Nanobody substitutions at the surface of a cupin type-2 domain-containing protein

The target is the cupin type-2 domain-containing protein from Mycolicibacterium moriokaense, and the binder is a nanobody.

Target sequence: MLDTIEAGGQRVVVIQGVRKAGTRAPIHVHEYGGVTCVLSGTMTPYVEGQQPTPYPAGTCYYMAPNTLMAAVNLGPEDVRLTDTFTLPADAPTITVVEPGWADPNPDDGE

Starting nanobody sequence: QVQLVESGGGSVQAGGSLRLSCAASGKTSSIAKYGWFRQAPGKEREGVAALDVGSGTTYYADSVKGRFTVSLDNAKNTVYLQMNSLKPEDTALYYCAAVGLIPYGGRRLVGLLYWGQGTQVTVSA

Backbone model:
């Protein structure tokens, strides 16, 4: 886990997360974008306007700013991952837009 | 919008075989992925196998590799789990799951996991 301010005032956040097998993230956006890298398992992000693509361990995917997405893990094992964000110092890493969800743990993956 | 019904469970002695079926109905063209999960008494639910509908790519838990095979009959909207060389440790309630694409913002997004009610598999020593 890393959360720091660079000399230019930008915040850099690196979060480790787990998406348990048989679960999904709520529909959300990342206002300033980010990158997810898969450490184990296979993650499939479902992104507005894109074909779903599975990402196995050792691969990364870009999360475009303000784009609706939700990650789903229907594979047989938990997915371990990192999320990396570069954003203004006071900006949130994630904004949940799906009604009825509690505030998600940012470590639960995408 | 999608209903999943499992069948084919039962009792078998160690070393035996069973084939589970999961029939999907409703908006089945929206299904992107199927999964098989299991839960033994007193344990957390665990993943067993999965299949991507478009590519046909399959995934297996290490504990079942080489013994279990997941397959799809797309014409019947039915996913199967062929379980060979069964062990007492495979005893569990087996669930079928699916990921359905749902409209959101005018486009399809994965918003829902669908679950069957489960079928019991019991393996005697």
């Amino acid at each position: 886990m890393l959360d720091t301010i660079e000399a230019g005032g930008q915040r850099v956040v690196v979060i480790q997360g787990v998406r348990k097998a048989g679960t999904r993230a709520p529909i959300h956006v990342h206002e300033y974008g980010g990158v997810t890298c898969v450490l184990s398992g296979t993650m499939t992000p479902y992104v507005e306007g894109q074909q779903p693509t599975p990402y196995p361990a050792g691969t990364c995917y870009y999360m475009a700013p303000n784009t609706l997405m939700a990650a789903v893990n229907l594979g047989p094992e938990d997915v371990r991952l990192t999320d990396t964000f570069t954003l203004p110092a006071d900006a949130p890493t994630i904004t949940v837009v799906e009604p009825g969800w509690a505030d998600p743990n940012p470590d639960d993956g995408e | 919008q999608v209903q999943l019904v499992e069948s084919g469970g039962g009792s078998v002695q160690a070393g035996g075989s069973l084939r589970l079926s999961c029939a999907a109905s409703g908006k089945t063209s929206s299904i992107a992925k199927y999964g098989w999960f299991r839960q033994a008494p007193g344990k957390e639910r665990e993943g067993v196998a999965a299949l991507d509908v478009g590519s046909g790519t399959t995934y297996y838990a290490d504990s079942v590799k080489g013994r279990f095979t997941v397959s799809l009959d797309n014409a019947k909207n039915t996913v199967y789990l062929q379980m060979n060389s069964l062990k007492p440790e495979d005893t569990a309630l087996y669930y079928c799951a699916a990921v359905g694409l749902i409209p959101y913002g005018g486009r399809r997004l994965v918003g829902l996991l669908y679950w069957g009610q489960g079928t019991q598999v019991t393996v005697s020593a």

All structures and all changes in binding described here are computed by a structure prediction model, and nothing has been measured in the laboratory; residues are numbered sequentially along each chain.

Trial 1. The substitution p.Ala50Thr, in CDR2, is made in the starting design, which serves as the first current lead. Computed binding goes down, and the lead stays as it is. Ala50 lies lightly against the target's Leu74, Gly75 and Pro76, whereas the model does not place Thr50 with confidence. A likely reason is that threonine is larger and more polar than this mostly nonpolar spot accommodates.

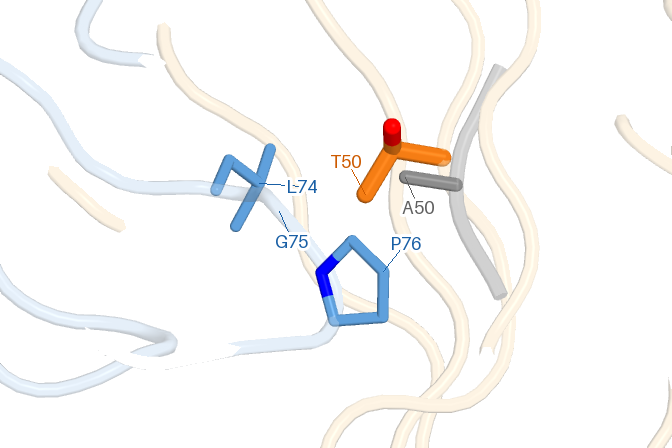
Close-up of p.Ala50Thr, with the old side chain in gray, the new one in orange and target residues Leu74, Gly75 and Pro76 in blue. Only one of the repeated predictions is pictured each time, with dashes for its possible hydrogen bonds; the text counts only contacts that most of the models share.

Trial 2. Three CDR3 substitutions are combined: p.Leu109Ala, p.Leu112Met and p.Leu113Tyr. The triple variant is far less likely to bind, by the model, and the current lead is kept. In the lead, Leu109 contacts the target's Ile27 and Glu48, Leu112 lies near Arg24, and Leu113 rests on Thr23 and Leu74. None of the replacements has a dependable predicted position. Tyr113 may be too bulky for the place of an aliphatic side chain, but the three effects cannot be separated.

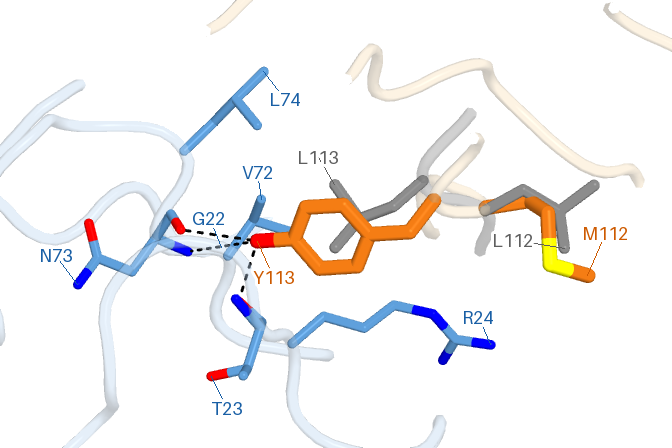
Close-up of p.Leu113Tyr and p.Leu112Met, with target residues Gly22, Thr23, Arg24, Val72, Asn73 and Leu74.

Trial 3. The pair p.Ala50Arg, in CDR2, and p.Gly111Val, in CDR3, is introduced. It strongly underperforms the current lead in silico and is not carried forward. Ala50 sits beside the target's Leu74, Gly75 and Pro76, and Gly111 beside Arg24; the predicted pose of the variant is too uncertain to show what replaces these light contacts. Arg50 probably suits its surroundings poorly, being long and charged next to nonpolar residues. The share owed to Val111 is unknown.

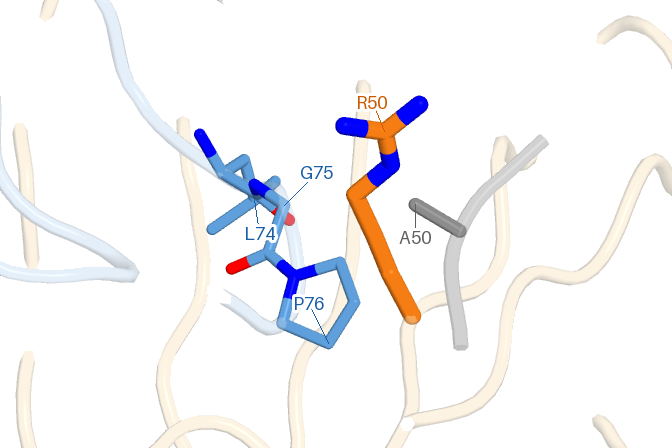
Close-up of p.Ala50Arg, with target residues Leu74, Gly75 and Pro76.

Trial 4. Two neighboring CDR1 residues change together, p.Ala32Tyr and p.Lys33Met. Computed binding goes up, and the double variant becomes the current lead. Ala32 only grazes the target's Tyr46, while Tyr32 rests against Pro52. Residue 33 touches Leu74 both before and after. The gain plausibly reflects a better match in polarity, since methionine puts an uncharged side chain against Leu74 where lysine put a charged one, though Tyr32 may contribute as much.

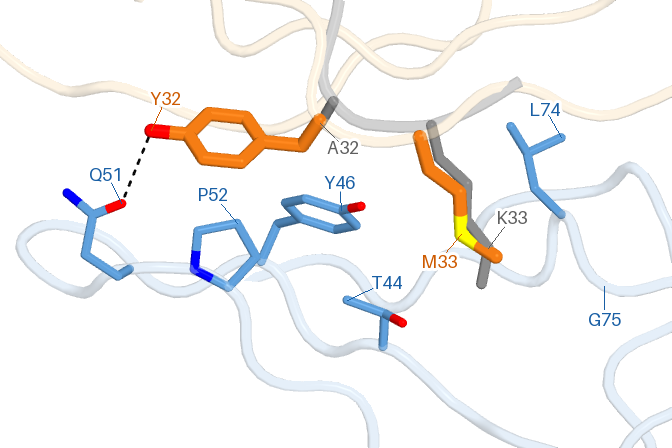
Close-up of p.Lys33Met and p.Ala32Tyr, with target residues Thr44, Tyr46, Gln51, Pro52, Leu74 and Gly75.

Trial 5. In CDR3, p.Leu109Val is paired with p.Leu113Ser. The pair is computed to be highly unfavorable, so the current lead stands. Leu109 now has just a light contact with the target's Glu48, while Leu113 still covers Thr23 and Leu74. Neither new side chain is placed reliably. Ser113 is small and polar, which would be expected to weaken nonpolar contact with Leu74; what Val109 does remains open.

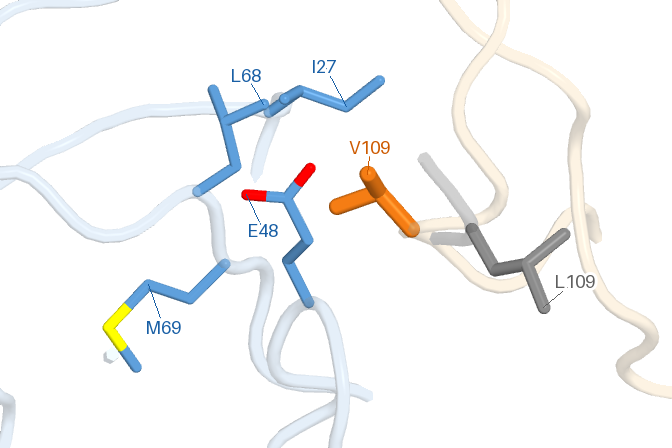
Close-up of p.Leu109Val, with target residues Ile27, Glu48, Leu68 and Met69.

Trial 6. The substitutions are p.Tyr34Arg in CDR1 and p.Tyr59Phe in CDR2. Computed binding falls steeply, and neither is kept. Tyr34 lightly meets the target's Leu74, and Tyr59 lies on Thr42 and Pro76; the model offers no trustworthy arrangement for Arg34 or Phe59. One possible reason is the positive charge that Arg34 brings close to nonpolar Leu74, but the pair does not show which change matters more.

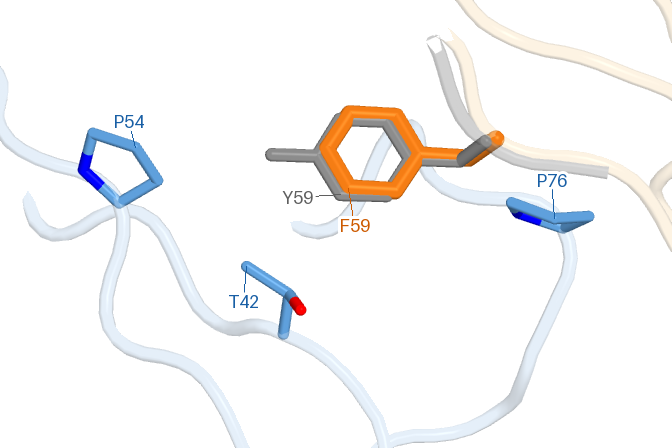
Close-up of p.Tyr59Phe, with target residues Thr42, Pro54 and Pro76.

Trial 7. Here p.Met33Leu, in CDR1, accompanies p.Val110Ile, in CDR3. By the model, this variant is much less likely to bind than the current lead, which is retained. Met33 contacts the target's Leu74 and Val110 contacts Ile27, but the replacements cannot be located with confidence. Both substitutions exchange one nonpolar side chain for another, and the known contacts do not explain so large a drop.

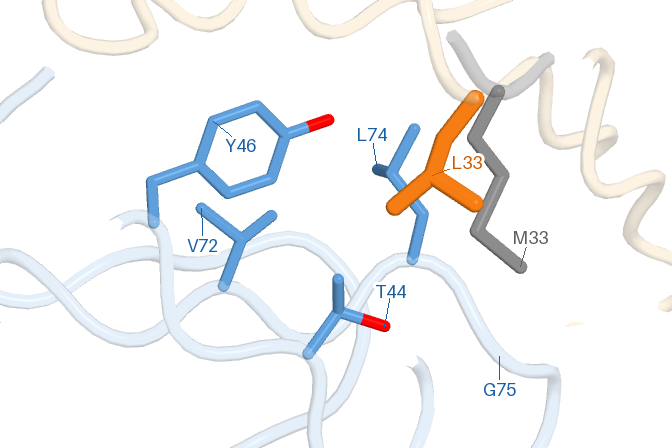
Close-up of p.Met33Leu, with target residues Thr44, Tyr46, Val72, Leu74 and Gly75.

Trial 8. Two CDR3 substitutions, p.Tyr104Asn and p.Leu109Ile, are made together. The result underperforms in silico, and the current lead is unchanged. Tyr104 rests on the target's Ile27 and Leu68 and its side chain hydrogen-bonds to the backbone of Val97; Asn104 keeps no lasting contact. Ile109 does reach Ile27, where Leu109 had only brushed Glu48. The loss is probably tied to replacing a large aromatic ring with a small polar group at 104.

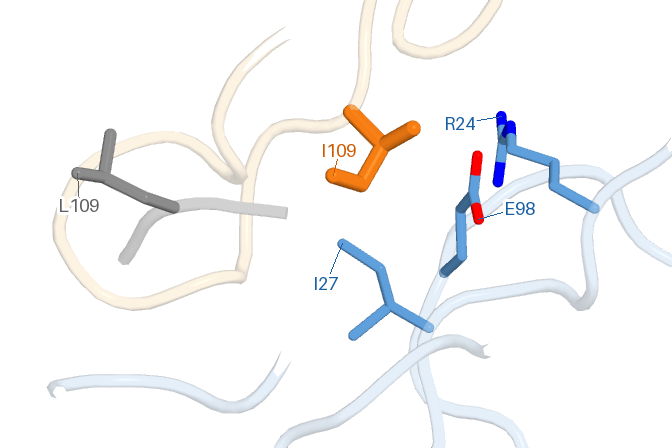
Close-up of p.Leu109Ile, with the old binder laid onto the new pose and target residues Arg24, Ile27 and Glu98.

Trial 9. This variant carries p.Met33Leu and p.Gly35Tyr in CDR1 and p.Arg108Gln in CDR3. It is computed to be strongly unfavorable, and all three are dropped. Met33 lies on the target's Leu74, Gly35 comes near the same residue, and Arg108 has no stable partner on the target. The variant's own contacts are not predicted with confidence. Tyrosine in place of glycine may crowd the area around Leu74, though the other two substitutions could also contribute.

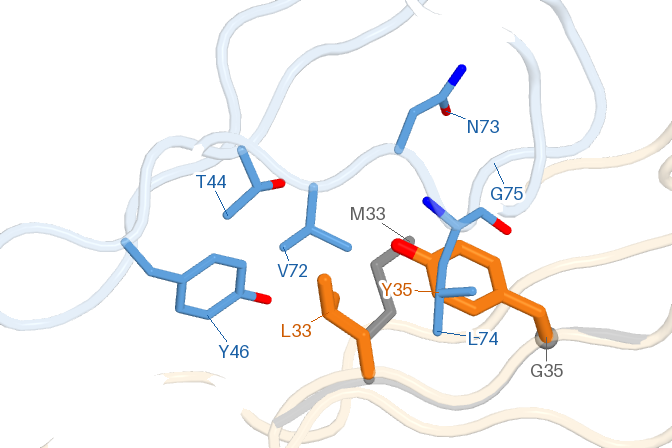
Close-up of p.Met33Leu and p.Gly35Tyr, with the variant laid onto the earlier design's pose and target residues Thr44, Tyr46, Val72, Asn73, Leu74 and Gly75.

Trial 10. Three CDR3 substitutions enter together: p.Tyr104Phe, p.Leu112Asn and p.Leu113Ile. The combination outperforms the current lead in silico and replaces it. Phe104 gives up the hydrogen bond to the target's Val97 backbone, yet touches Ile27, Leu68, Val97, Glu98 and Pro99. Asn112 hydrogen-bonds to Arg24, which Leu112 merely approached. Ile113 adds Arg24 and Val72 to the earlier contacts with Thr23 and Leu74. Val99 loses Tyr46. A polar side chain at 112 probably suits charged Arg24 better than leucine does, but the gain belongs to the trio.

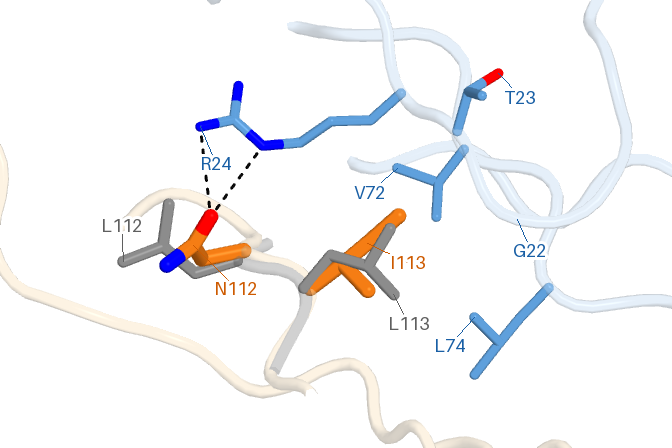
Close-up of p.Leu113Ile and p.Leu112Asn, with target residues Gly22, Thr23, Arg24, Val72 and Leu74.

Trial 11. The substitutions p.Tyr59Lys, in CDR2, and p.Ile113Leu, in CDR3, are tested as a pair. Computed binding goes down, and the current lead keeps Tyr59 and Ile113. Lys59 holds on to the target's Pro76 but loses Thr42. Leu113 retains Thr23 and gives up Arg24, Val72 and Leu74. The narrower contact at both positions is consistent with the decline, without showing which one drives it.

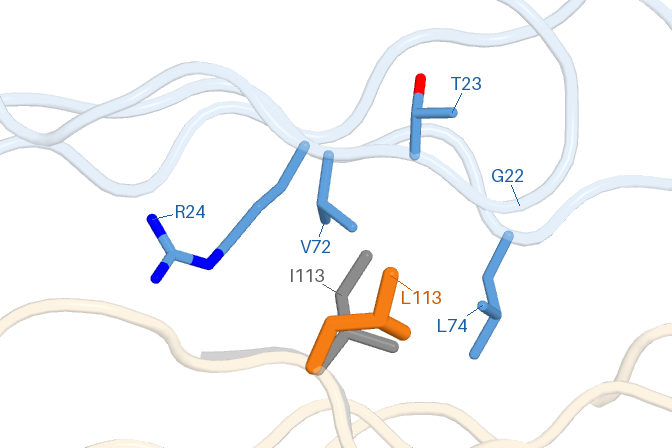
Close-up of p.Ile113Leu, with target residues Gly22, Thr23, Arg24, Val72 and Leu74.

Trial 12. In CDR3, p.Leu109Phe is combined with p.Gly111Arg. The variant is far less likely to bind, by the model, and is set aside. Its contacts do not account for this: the backbone of residue 109 still hydrogen-bonds to the target's Tyr46, Arg111 gains a backbone hydrogen bond to Arg24 and touches Tyr46, Pro52 and Val72, and Arg108 reaches Glu48. Tyr32 loses Thr44. Crowding by the larger side chains is possible, but unproven.

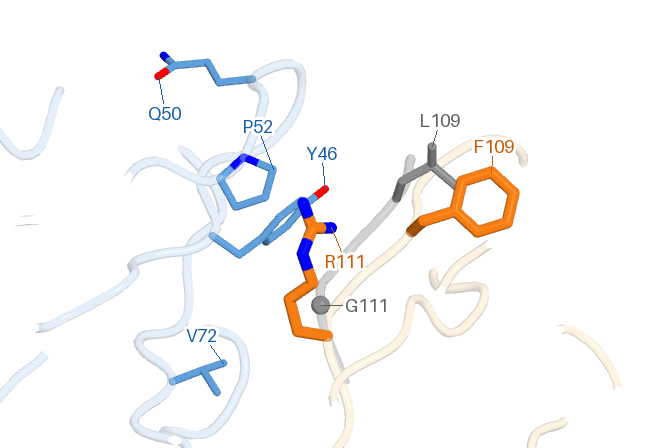
Close-up of p.Gly111Arg and p.Leu109Phe, with target residues Tyr46, Gln50, Pro52 and Val72.

Trial 13. Adjacent CDR3 residues change in p.Arg108Gly and p.Leu109Asn. The pair is computed to be favorable and gives a new current lead. Arg108 had formed a salt bridge with the target's Glu48 and touched Leu68; Gly108 only skims Glu48. Arg107, however, now forms a salt bridge with Glu48, Tyr32 hydrogen-bonds to Gln51, and Val99 regains Tyr46. Asn109 lies lightly by Val47 and Glu48, without the former backbone hydrogen bond to Tyr46. Arg107 supplying the positive charge opposite Glu48 may explain why losing Arg108 is tolerated.

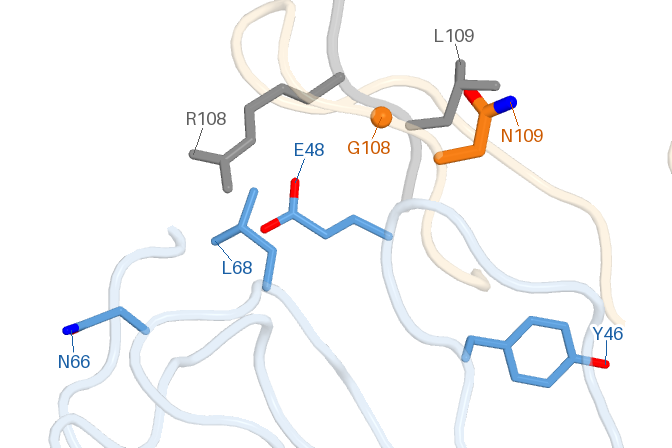
Close-up of p.Arg108Gly and p.Leu109Asn, with target residues Tyr46, Glu48, Asn66 and Leu68.

Trial 14. The pair is p.Gly35Leu in CDR1 and p.Ala98Tyr in CDR3. Computed binding drops sharply, leaving the current lead in place. Gly35 and Ala98 both come close to the target's Leu74 without pressing on it, and the model is unsure where their replacements go. Because both substitutions add bulk near the same target residue, crowding is a reasonable inference.

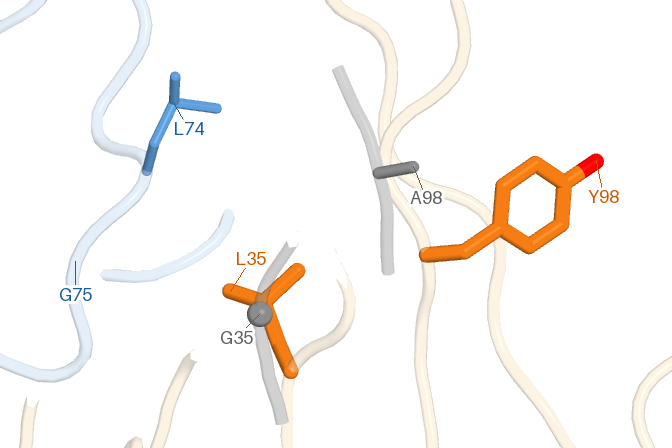
Close-up of p.Gly35Leu and p.Ala98Tyr, with target residues Leu74 and Gly75.

Trial 15. Three substitutions are combined: p.Tyr32Phe and p.Gly35Thr in CDR1, and p.Tyr59Arg in CDR2. The variant greatly underperforms in silico, and none is adopted. Phe32 touches the target's Tyr46 and Pro52 but lacks the hydrogen bond to Gln51. Thr35 and Arg59 gain hydrogen bonds to the backbones of Leu74 and Gly75, respectively. Elsewhere, Ala97 loses Leu74 and Arg107 loses its hydrogen bond to the Asn66 backbone. Removing the tyrosine hydroxyl at 32 may cost something, but these mixed changes do not fully explain the size of the fall.

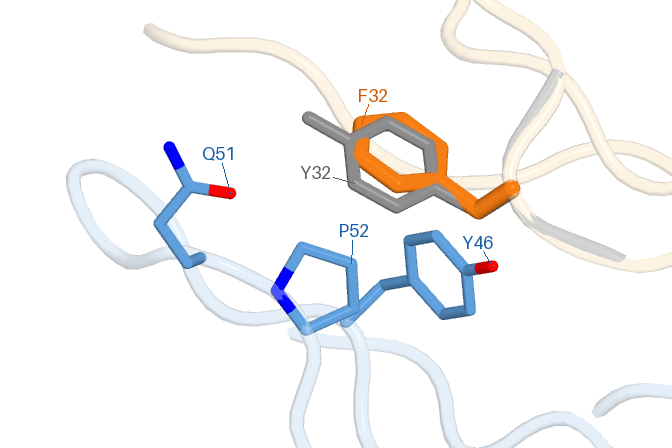
Close-up of p.Tyr32Phe, with target residues Tyr46, Gln51 and Pro52.

Trial 16. A single CDR3 substitution, p.Gly100Ala, is made in the current lead. It is more likely to bind, by the model, and is carried forward. Neither Gly100 nor Ala100 has a stable contact with the target. The one gain elsewhere is Val110 touching the target's Leu68. The substitution itself is responsible for the computed improvement, but the contacts leave its mechanism largely unexplained.

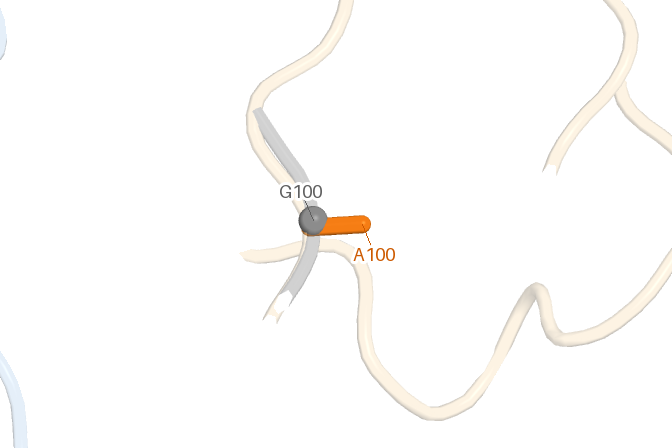
Close-up of p.Gly100Ala, where no target residue is close enough to be drawn.

The variant from Trial 16 is the best design overall, with predicted binding far better than that of the starting nanobody. It carries Tyr32, Met33, Ala100, Phe104, Gly108, Asn109, Asn112 and Ile113.

Final nanobody sequence: QVQLVESGGGSVQAGGSLRLSCAASGKTSSIYMYGWFRQAPGKEREGVAALDVGSGTTYYADSVKGRFTVSLDNAKNTVYLQMNSLKPEDTALYYCAAVALIPFGGRGNVGNIYWGQGTQVTVSA

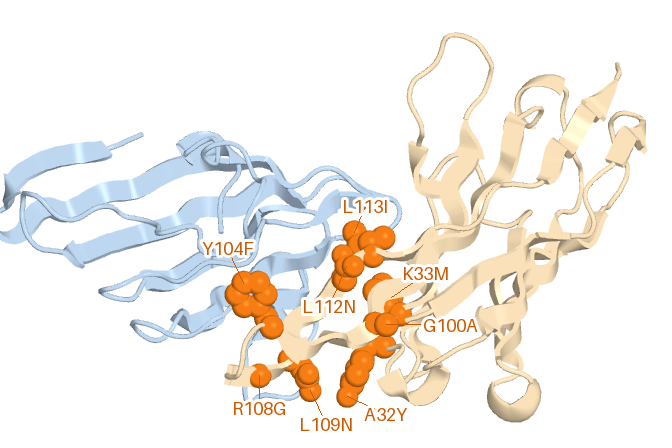
The whole final complex, with the target in pale blue, the binder in pale orange and the side chains that differ from the start as orange spheres.

What this target wants from a binder, as far as the predictions show, is a largely nonpolar surface with a few well-placed polar groups. Around the target's Leu74, they favor Met33, Val99 and Ile113, with Phe37 from the framework. Leucine at 33 or 113 appears only in losing combinations once methionine or isoleucine is in place, so nonpolar character alone may not be enough. Near Ile27, Leu68 and Val97, an aromatic side chain at 104 is favored, and asparagine there accompanies a loss.

Polar groups seem most useful opposite polar partners: Tyr32 with Gln51, Asn112 with Arg24, and Arg107 with Glu48. Framework Glu44 also pairs with the target's Lys20, whereas Asp62 sits near the like-charged Glu77, a possible weakness that remains untested. Tyr59 is best left alone on present evidence, as phenylalanine, lysine and arginine all occur in losing variants.

The predictions also advise against enlarging Ala50, and suggest keeping Gly35, Ala98 and Gly111 small, although the evidence for these last three comes only from combined substitutions. New contacts are no guarantee either: variants with added hydrogen bonds still fall well behind, while Ala100 helps without touching the target.